Recognition of YbeY by a two-helix minibinder

The target is YbeY from an alphaproteobacterium, an endoribonuclease of a family involved in ribosomal RNA maturation. Its binding site combines an exposed strand, several acidic patches and a cluster of hydrophobic side chains. The 66-residue binder meets it with an N-terminal tail and two helices.

Target sequence: MRKKQNVYMSKKMLKFEIFVDVQDKRWEDNIAHLQALIESSKNALLEVVQNDVWFLNKPKNFSINLALSDDKTVHALNKEFRKIDKPTNVLSFANVDDEFFEAELEQEQDISLGDVIVAFETMASQAEELEVPFKDHFCHLCVHGMLHILGYDHMKDDERSEMEALEIAILKKLGIDNPYQE

Starting binder: MSKRRSFLENLEAEFEKIMKQLEAIEKGLQNGKVSEKNLRQVEYALHLIKRYERRVKIFQILQKRA

Backbone model:
Amino acid sequence: MRKKQNVYMSKKMLKFEIFVDVQDKRWEDNIAHLQALIESSKNALLEVVQNDVWFLNKPKNFSINLALSDDKTVHALNKEFRKIDKPTNVLSFANVDDEFFEAELEQEQDISLGDVIVAFETMASQAEELEVPFKDHFCHLCVHGMLHILGYDHMKDDERSEMEALEIAILKKLGIDNPYQE
Amino acid sequence: MSKRRSFLENLEAEFEKIMKQLEAIEKGLQNGKVSEKNLRQVEYALHLIKRYERRVKIFQILQKRA
């Protein structure tokens, strides 16, 4: 069981914002109440993980930047920054792994944790292939990207299992079925 | 709380952090000799500048069509 040593602080002191840049109208065409859905996804994520992320108990204003984009843009970013000439559904650029992240925590009140960029066409194609509602797959990709921004990784099998378990728990709070079964 | 905010606005906020660090370094150097604190401030400012340059490139790619 996850520990709860900071439960009384989590409801009153944590300021955590998602800054959303909608770069393609198809996102709003396909998701009613987009801002509310992103907010609910953020809140569900924080309910599950905030006491386990070592820096979130600090009295800072945390933020993540979320760009809702397209395949062409994400492909170009993947090629430029990952040297992978392929489309992908989401890219995360986390600041928490930076050598100077602790220095930033010491000196700044506003802490940008990083950028998440999502590709519309690849996500829509995956939702169709998996036969899940578009909004459910969107929540999953946002949660996945935000976990990466917070420092979670899935490169090793045990890290993958932990990250998937967190995703399942977070999505359950949103009323979304386990995306990893069957 | 989730809010609409363009990537450019996020870049502007990061640039302001850089400017504040450079001003702090300038004031520290005007007060005398280079210290270990000043060196750490320079290293942090350089880190912020490198991150800013990366994010400018991301922005240029995000804006590739008008």

All structures and binding effects described here are computed, and none is measured. Each step alters the working design, the best so far, which at first is the starting binder. Replaced residues always belong to the binder, and the partners they touch to the target.

Step 1 changes Lys3 to Phe, Arg40 to Leu and Lys64 to Arg. Lys3 pairs with Glu17 and bonds backbone to backbone with Ile18 and Val20, Lys64 pairs with Asp70, and Arg40 has no regular partner. Swapped into the working design, the replacements sharply impair predicted binding. The binder shifts, Phe3 settles against target Phe19 and its neighbors, and both salt bridges and those backbone bonds disappear, which probably explains the loss.

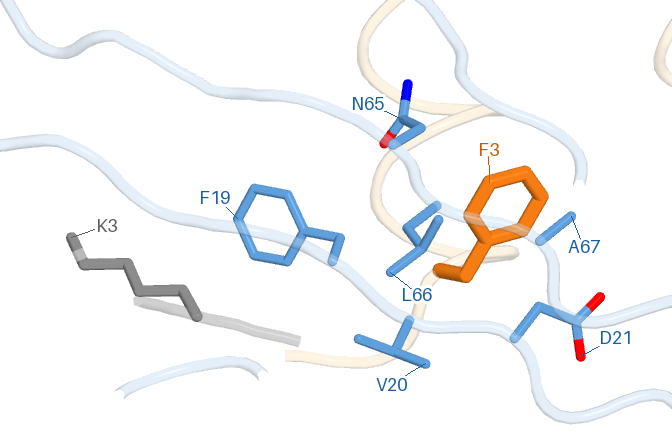
Lys3 to Phe, with the old binder overlaid on the new pose, the old side chain gray, the new orange, and target residues including Phe19 and Asn65 blue. Each close-up shows one of several predicted models, with close polar atoms joined by dashes; the text goes by what most predictions agree on, which may be fewer bonds.

Step 2 changes Arg4 to Ala and Ile61 to Phe. Arg4 pairs with Glu28 and lies across Val20, Val22 and Gln35, while Ile61 touches Leu77 and Glu80. Carrying both, the modelled complex appears much less stable. Phe61 meets Ala76 and Leu77, but Ala4 only grazes Asp21 and neighboring tail bonds break, suggesting that arginine helps anchor the tail.

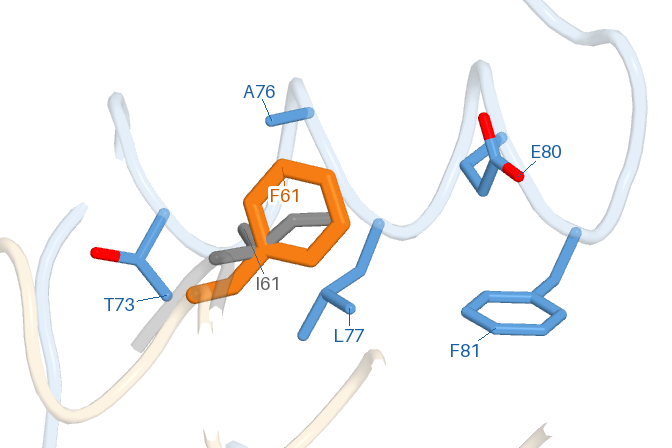
Ile61 to Phe beside target Ala76, Leu77 and Glu80.

Step 3 changes Asn10 to Glu and Arg51 to Leu. Asn10 hydrogen-bonds to target Asn65, and Arg51 bridges Asp98 and Glu104. This binder is predicted to underperform the working design badly. Glu10 loses the hydrogen bond, and Leu51, shorter and uncharged, hardly reaches an acidic patch that it probably suits poorly.

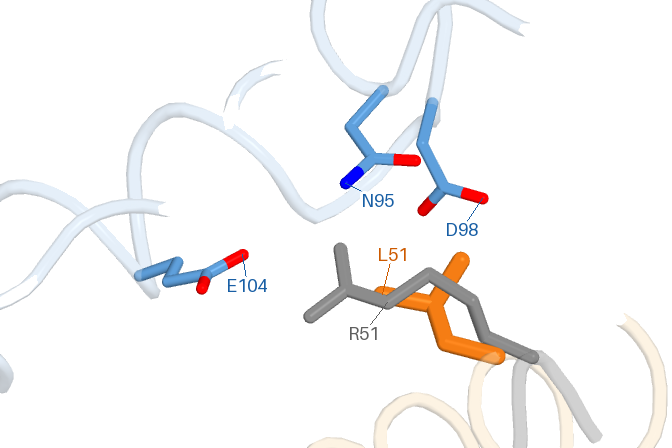
Arg51 to Leu beside target Asn95, Asp98 and Glu104.

Step 4 changes Arg4 to Pro, Arg5 to Glu and Leu62 to Ile. Next to Arg4's salt bridge, Arg5 rests on Phe19 and bonds to the Val20 backbone; Leu62 touches Gln23. As a result, much predicted affinity is lost. Ile62 retains its contact, but Pro4 and Glu5 disengage and Lys3 loses its backbone bonds, pointing to the tail as the cause.

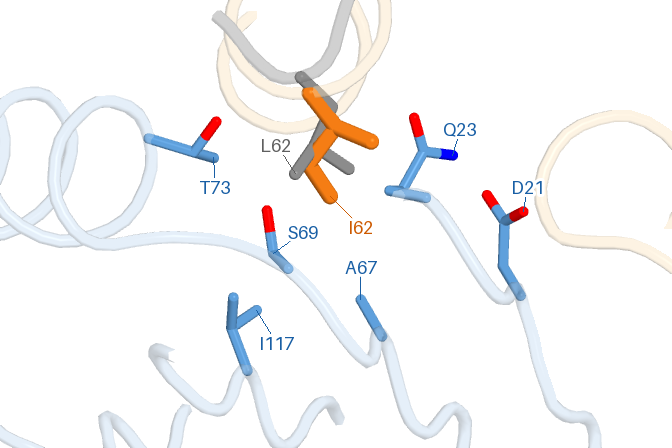
Leu62 to Ile beside target Gln23 and Ile117.

Step 5 changes Arg5 to Met, Phe7 to Leu and Lys57 to Ile. Arg5 holds Val20, Phe7 contacts Asp21 and Asp115, and Lys57 brushes Glu80 and Phe81. Together the replacements greatly weaken computed binding. Ile57 packs more closely, but binder positions 2, 3, 5 and 7 lose backbone hydrogen bonds, probably the greater effect.

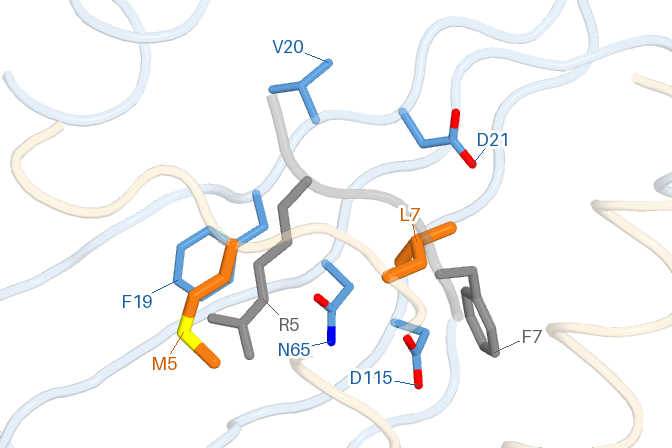
Phe7 to Leu and Arg5 to Met beside target Phe19, Val20 and Asp21.

Step 6 changes Ser2 to Asp and Ile61 to Ser. Ser2 nestles against Ile18 and Ile38, its backbone bonded to Glu39, and Ile61 spans Leu77 and Glu80. With these changes, the modelled complex appears far less stable. Ser61 keeps only Leu77, and Asp2 comes free, perhaps because it fits poorly between hydrophobic side chains and an acid.

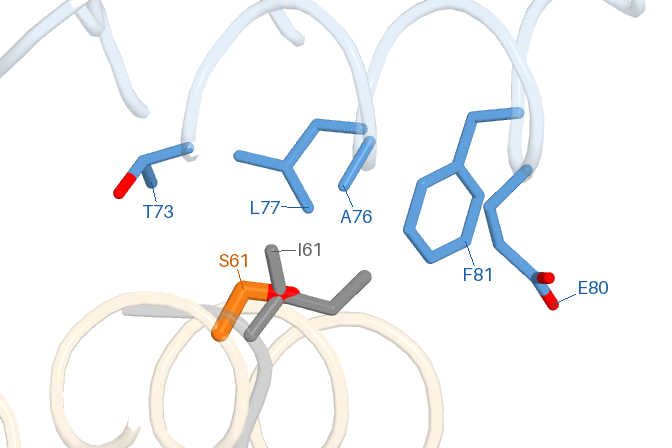
Ile61 to Ser beside target Leu77, Glu80 and Phe81.

Step 7 changes Arg4 to Asp, Arg5 to Asn and Lys17 to Phe. The arginines hold the strand around Val20, while Lys17 pairs with Glu104 and bonds to the Asp110 backbone. This binder falls far short of the working design in predicted binding. Its placement is too uncertain to assign contacts, though removing three positive charges plausibly hurts at an acidic site.

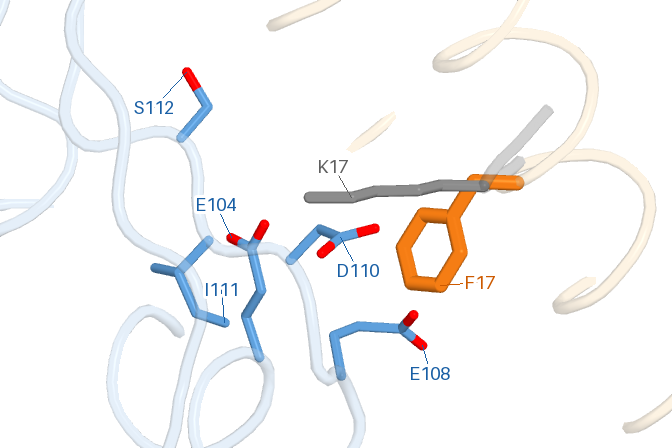
Lys17 to Phe with target Glu104, Glu108 and Asp110.

Step 8 changes Phe7 to Met and His47 to Tyr. Phe7 leans on Asp115, and His47 on Asp98 and Phe100. Predicted affinity is lost as a result. Tyr47 gains a hydrogen bond to Asp98 as binder Arg51 loses its bridge there. Met7 no longer touches Asp115, a possible cause, although neither replacement is isolated.

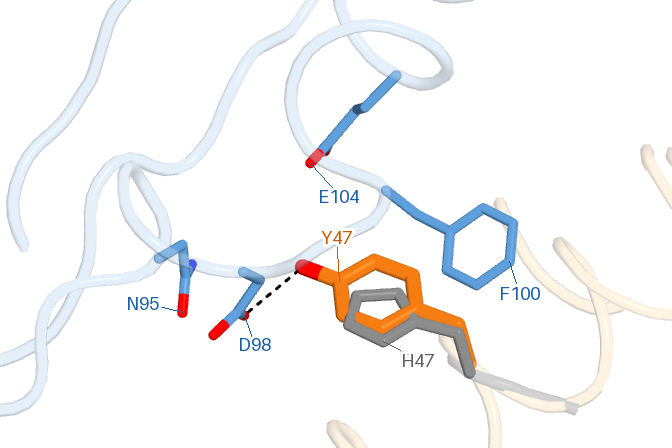
His47 to Tyr beside target Asp98 and Phe100.

Step 9 changes Ser2 to Gly and Tyr44 to Ile. Ser2 touches Ile18 and Ile38; Tyr44 lies on Glu104 and Gln107 and hydrogen-bonds to Glu108. Introduced into the working design, the pair impairs predicted binding. Gly2 keeps only the backbone bond to Glu39 and Ile44 reaches only Ala103, so both may simply offer too little contact.

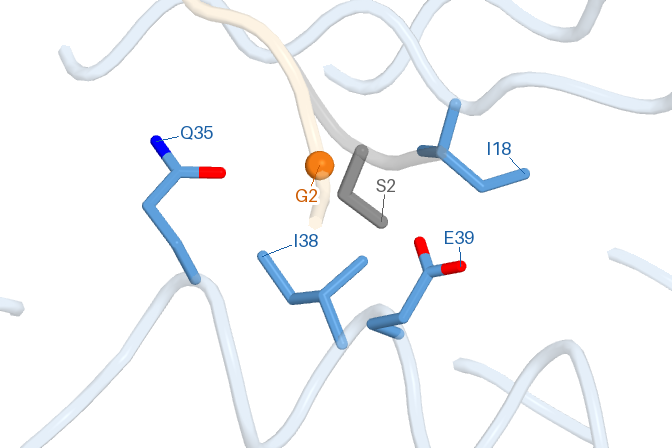
Ser2 to Gly beside target Ile18, Ile38 and Glu39.

Step 10 changes Lys17 to Leu and Glu43 to Lys. Lys17 engages Glu104, Glu108 and Asp110, and Glu43 rests on Phe100. Carrying both, the computed complex appears much less stable. Lys43 stays on Phe100, but Leu17 merely touches Glu108, and binder Gln21 and Tyr44 lose hydrogen bonds. This suggests that Lys17 supports a wider polar network.

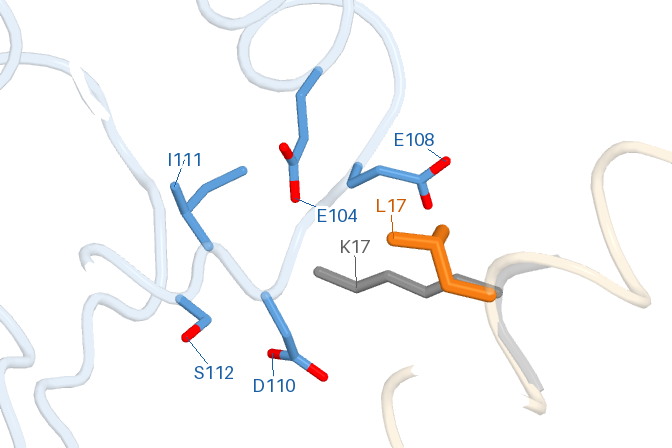
Lys17 to Leu beside target Glu104, Glu108 and Asp110.

Step 11 changes Arg4 to Pro and Arg51 to Met. The first arginine pairs with Glu28, the second with Asp98 and Glu104. This binder is expected to underperform the working design by a wide margin. Pro4 skims Val20 and Met51 retains only Asn95, so the likely cost is losing charge pairing at two separate patches.

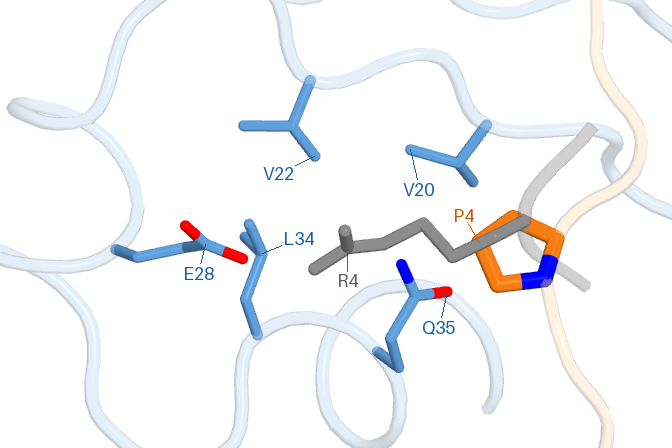
Arg4 to Pro beside target Val20, Glu28 and Gln35.

Step 12 changes Lys17, the partner of Glu104, to Glu, and Glu43, which touches Phe100, to Pro. Computed affinity falls as a result. Pro43 keeps its contact, while the new glutamate sits near target Glu108, where repulsion is likely. New salt bridges from binder Lys57 and Arg65 may soften the loss.

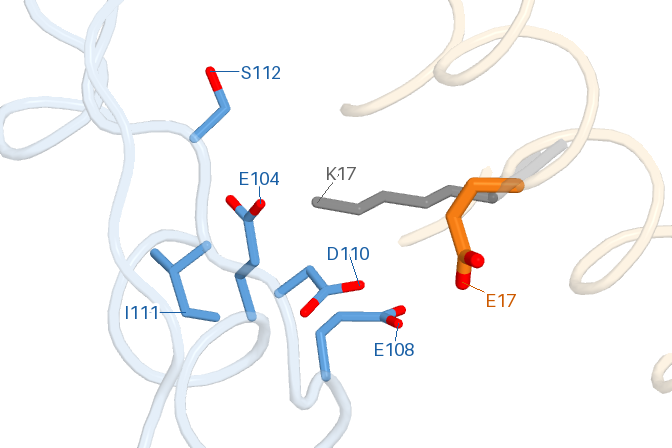
Lys17 to Glu beside target Glu104 and Glu108.

Step 13 changes Met1 to Tyr, Ser2 to Tyr and Ser6 to Lys. Met1 bonds to the Phe16 backbone, Ser2 sits against Ile18 and Ile38, and Ser6 grazes Asp21. The replacements severely impair modelled binding. Lys6 finds Phe19, but neither tyrosine settles and Lys3 loses its backbone bonds, suggesting that the rings do not fit. The working design is still the starting binder.

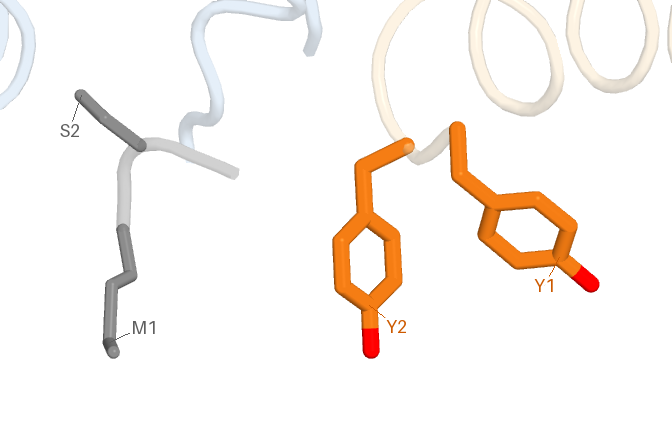
Ser2 to Tyr and Met1 to Tyr, with the old binder overlaid on the new pose and no target residue near enough to draw.

Step 14 changes Leu62 to Met and Ala66 to Gln. Leu62 touches Gln23, and Ala66 has no lasting contact. Carrying both, the modelled complex appears more stable, and this becomes the working design. Met62 reaches Ile117 as well as Gln23, and binder Arg4 gains a hydrogen bond to Gln35. Since Gln66 remains free, methionine's flexible reach is the likelier explanation, though it is not tested alone.

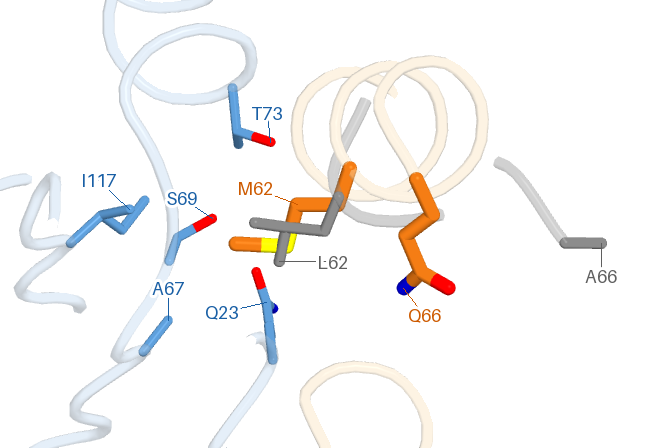
Leu62 to Met and Ala66 to Gln with target Gln23 and Ile117.

Step 15 changes Lys3 to Glu and Arg51 to Lys. Lys3 pairs with target Glu17, and Arg51 contacts Asn95, Asp98 and Glu104. This binder underperforms the working design in predicted binding. Glu3 preserves the backbone bonds but faces a like charge, and Lys51 holds only Glu104. Repulsion and reduced contact probably both contribute.

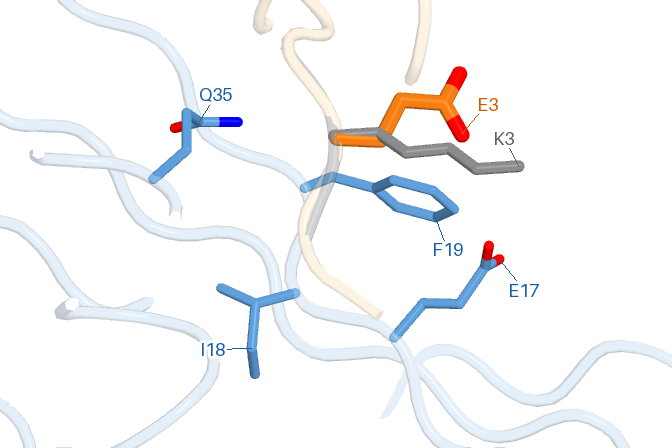
Lys3 to Glu beside target Glu17, Ile18 and Phe19.

Step 16 changes Ser2 to Leu, Lys17 to Arg and Ile58 to Val. Ser2 now bonds to Gln35 and Glu39, Lys17 pairs with Glu104, and Ile58 sits among Leu77, Phe81 and Phe93. As a result, predicted affinity is lost. Arg17 adds a bridge to Glu108, but Leu2 trades hydrogen bonds for packing and Val58 misses Phe93, losses that apparently outweigh the gain.

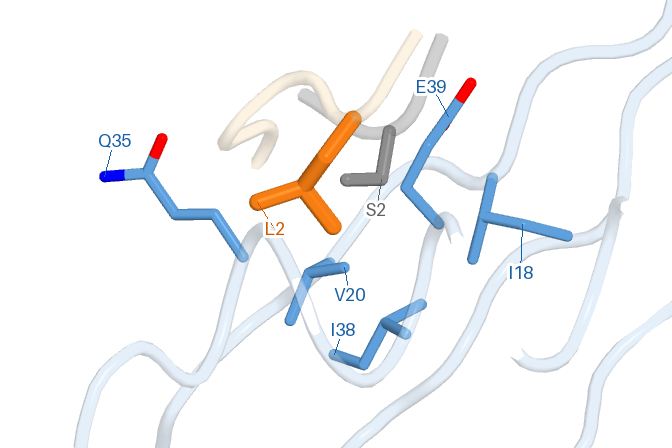
Ser2 to Leu beside target Val20, Gln35 and Ile38.

Step 17 changes His47 to Tyr, Arg54 to Lys and Arg65 to Asn. His47 touches Asp98 and Phe100, Arg54 contacts Phe81 and Asn95, and Arg65 lies on Lys72 and Thr73. Swapped into the working design, the three boost predicted binding and are kept. Lys54 gives up Asn95 but adds Phe93, and the new asparagine retains arginine's partners. Tyr47 again bonds to Asp98 as Arg51 lets it go. That bond or the extra packing may help, but the credit cannot be divided.

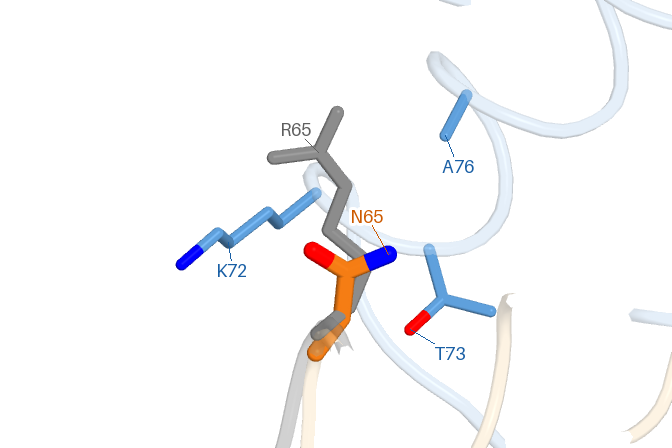
Arg65 to Asn beside target Lys72, Thr73 and Ala76.

Step 18 changes Arg4 to Pro and Arg51 to Lys. Arg4 engages Val20, Val22, Glu28 and Gln35, and Arg51 holds Asn95 and Glu104. Carrying both, the computed complex appears less stable than the working design. Pro4 touches only Gln35 and Lys51 only Glu104, again suggesting that arginine supplies both charge and breadth of contact.

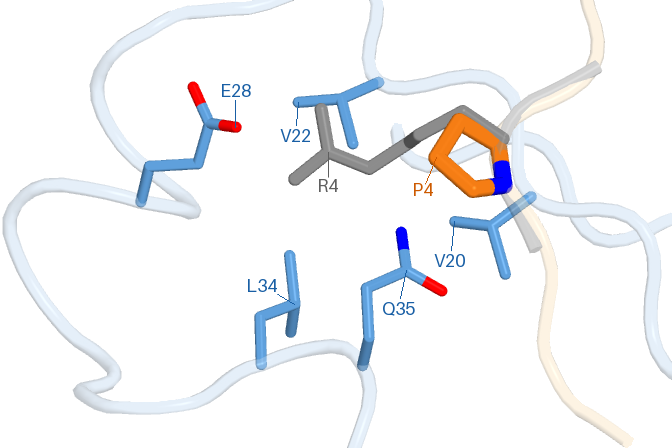
Arg4 to Pro beside target Val22, Glu28 and Gln35.

The best design overall comes from step 17 and is predicted to bind far better than the start. It carries His47 to Tyr, Arg54 to Lys, Leu62 to Met, Arg65 to Asn and Ala66 to Gln.

Final binder: MSKRRSFLENLEAEFEKIMKQLEAIEKGLQNGKVSEKNLRQVEYALYLIKRYEKRVKIFQIMQKNQ

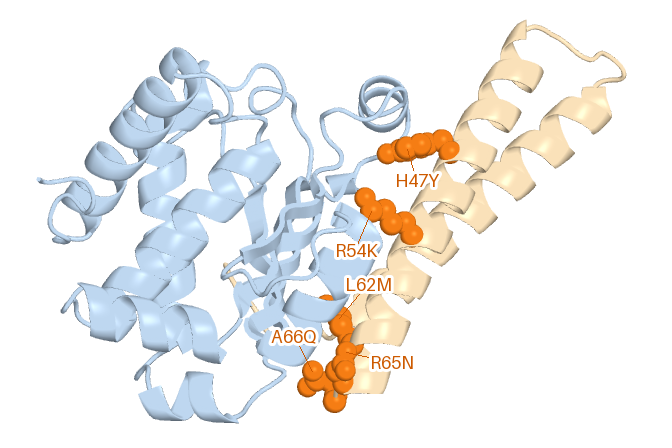
The final complex, with the target pale blue, the binder pale orange and side chains that differ from the start as orange spheres.

The predictions favor a tail that pairs its backbone with the target strand at Ile18 and Val20, using a small, polar Ser2 followed by basic Lys3, Arg4 and Arg5. On the binder's helices, they favor keeping Phe7, and facing the acidic surface around target Glu104 with positive Lys17 and Arg51 and hydrogen-bonding Tyr44. Hydrophobic Ile58 and Ile61 cover the patch around target Leu77, while flexible Met62 reaches target Ile117, with binder Tyr47 and Lys54 completing the preferred combination.

Because replacements always come in groups, preferences at single positions remain inferences. The predictions weigh against acidic, aromatic or proline replacements in the first five positions, against removing positive charge at 17 or 51, and against shortening the side chains at 51, 58 or 61.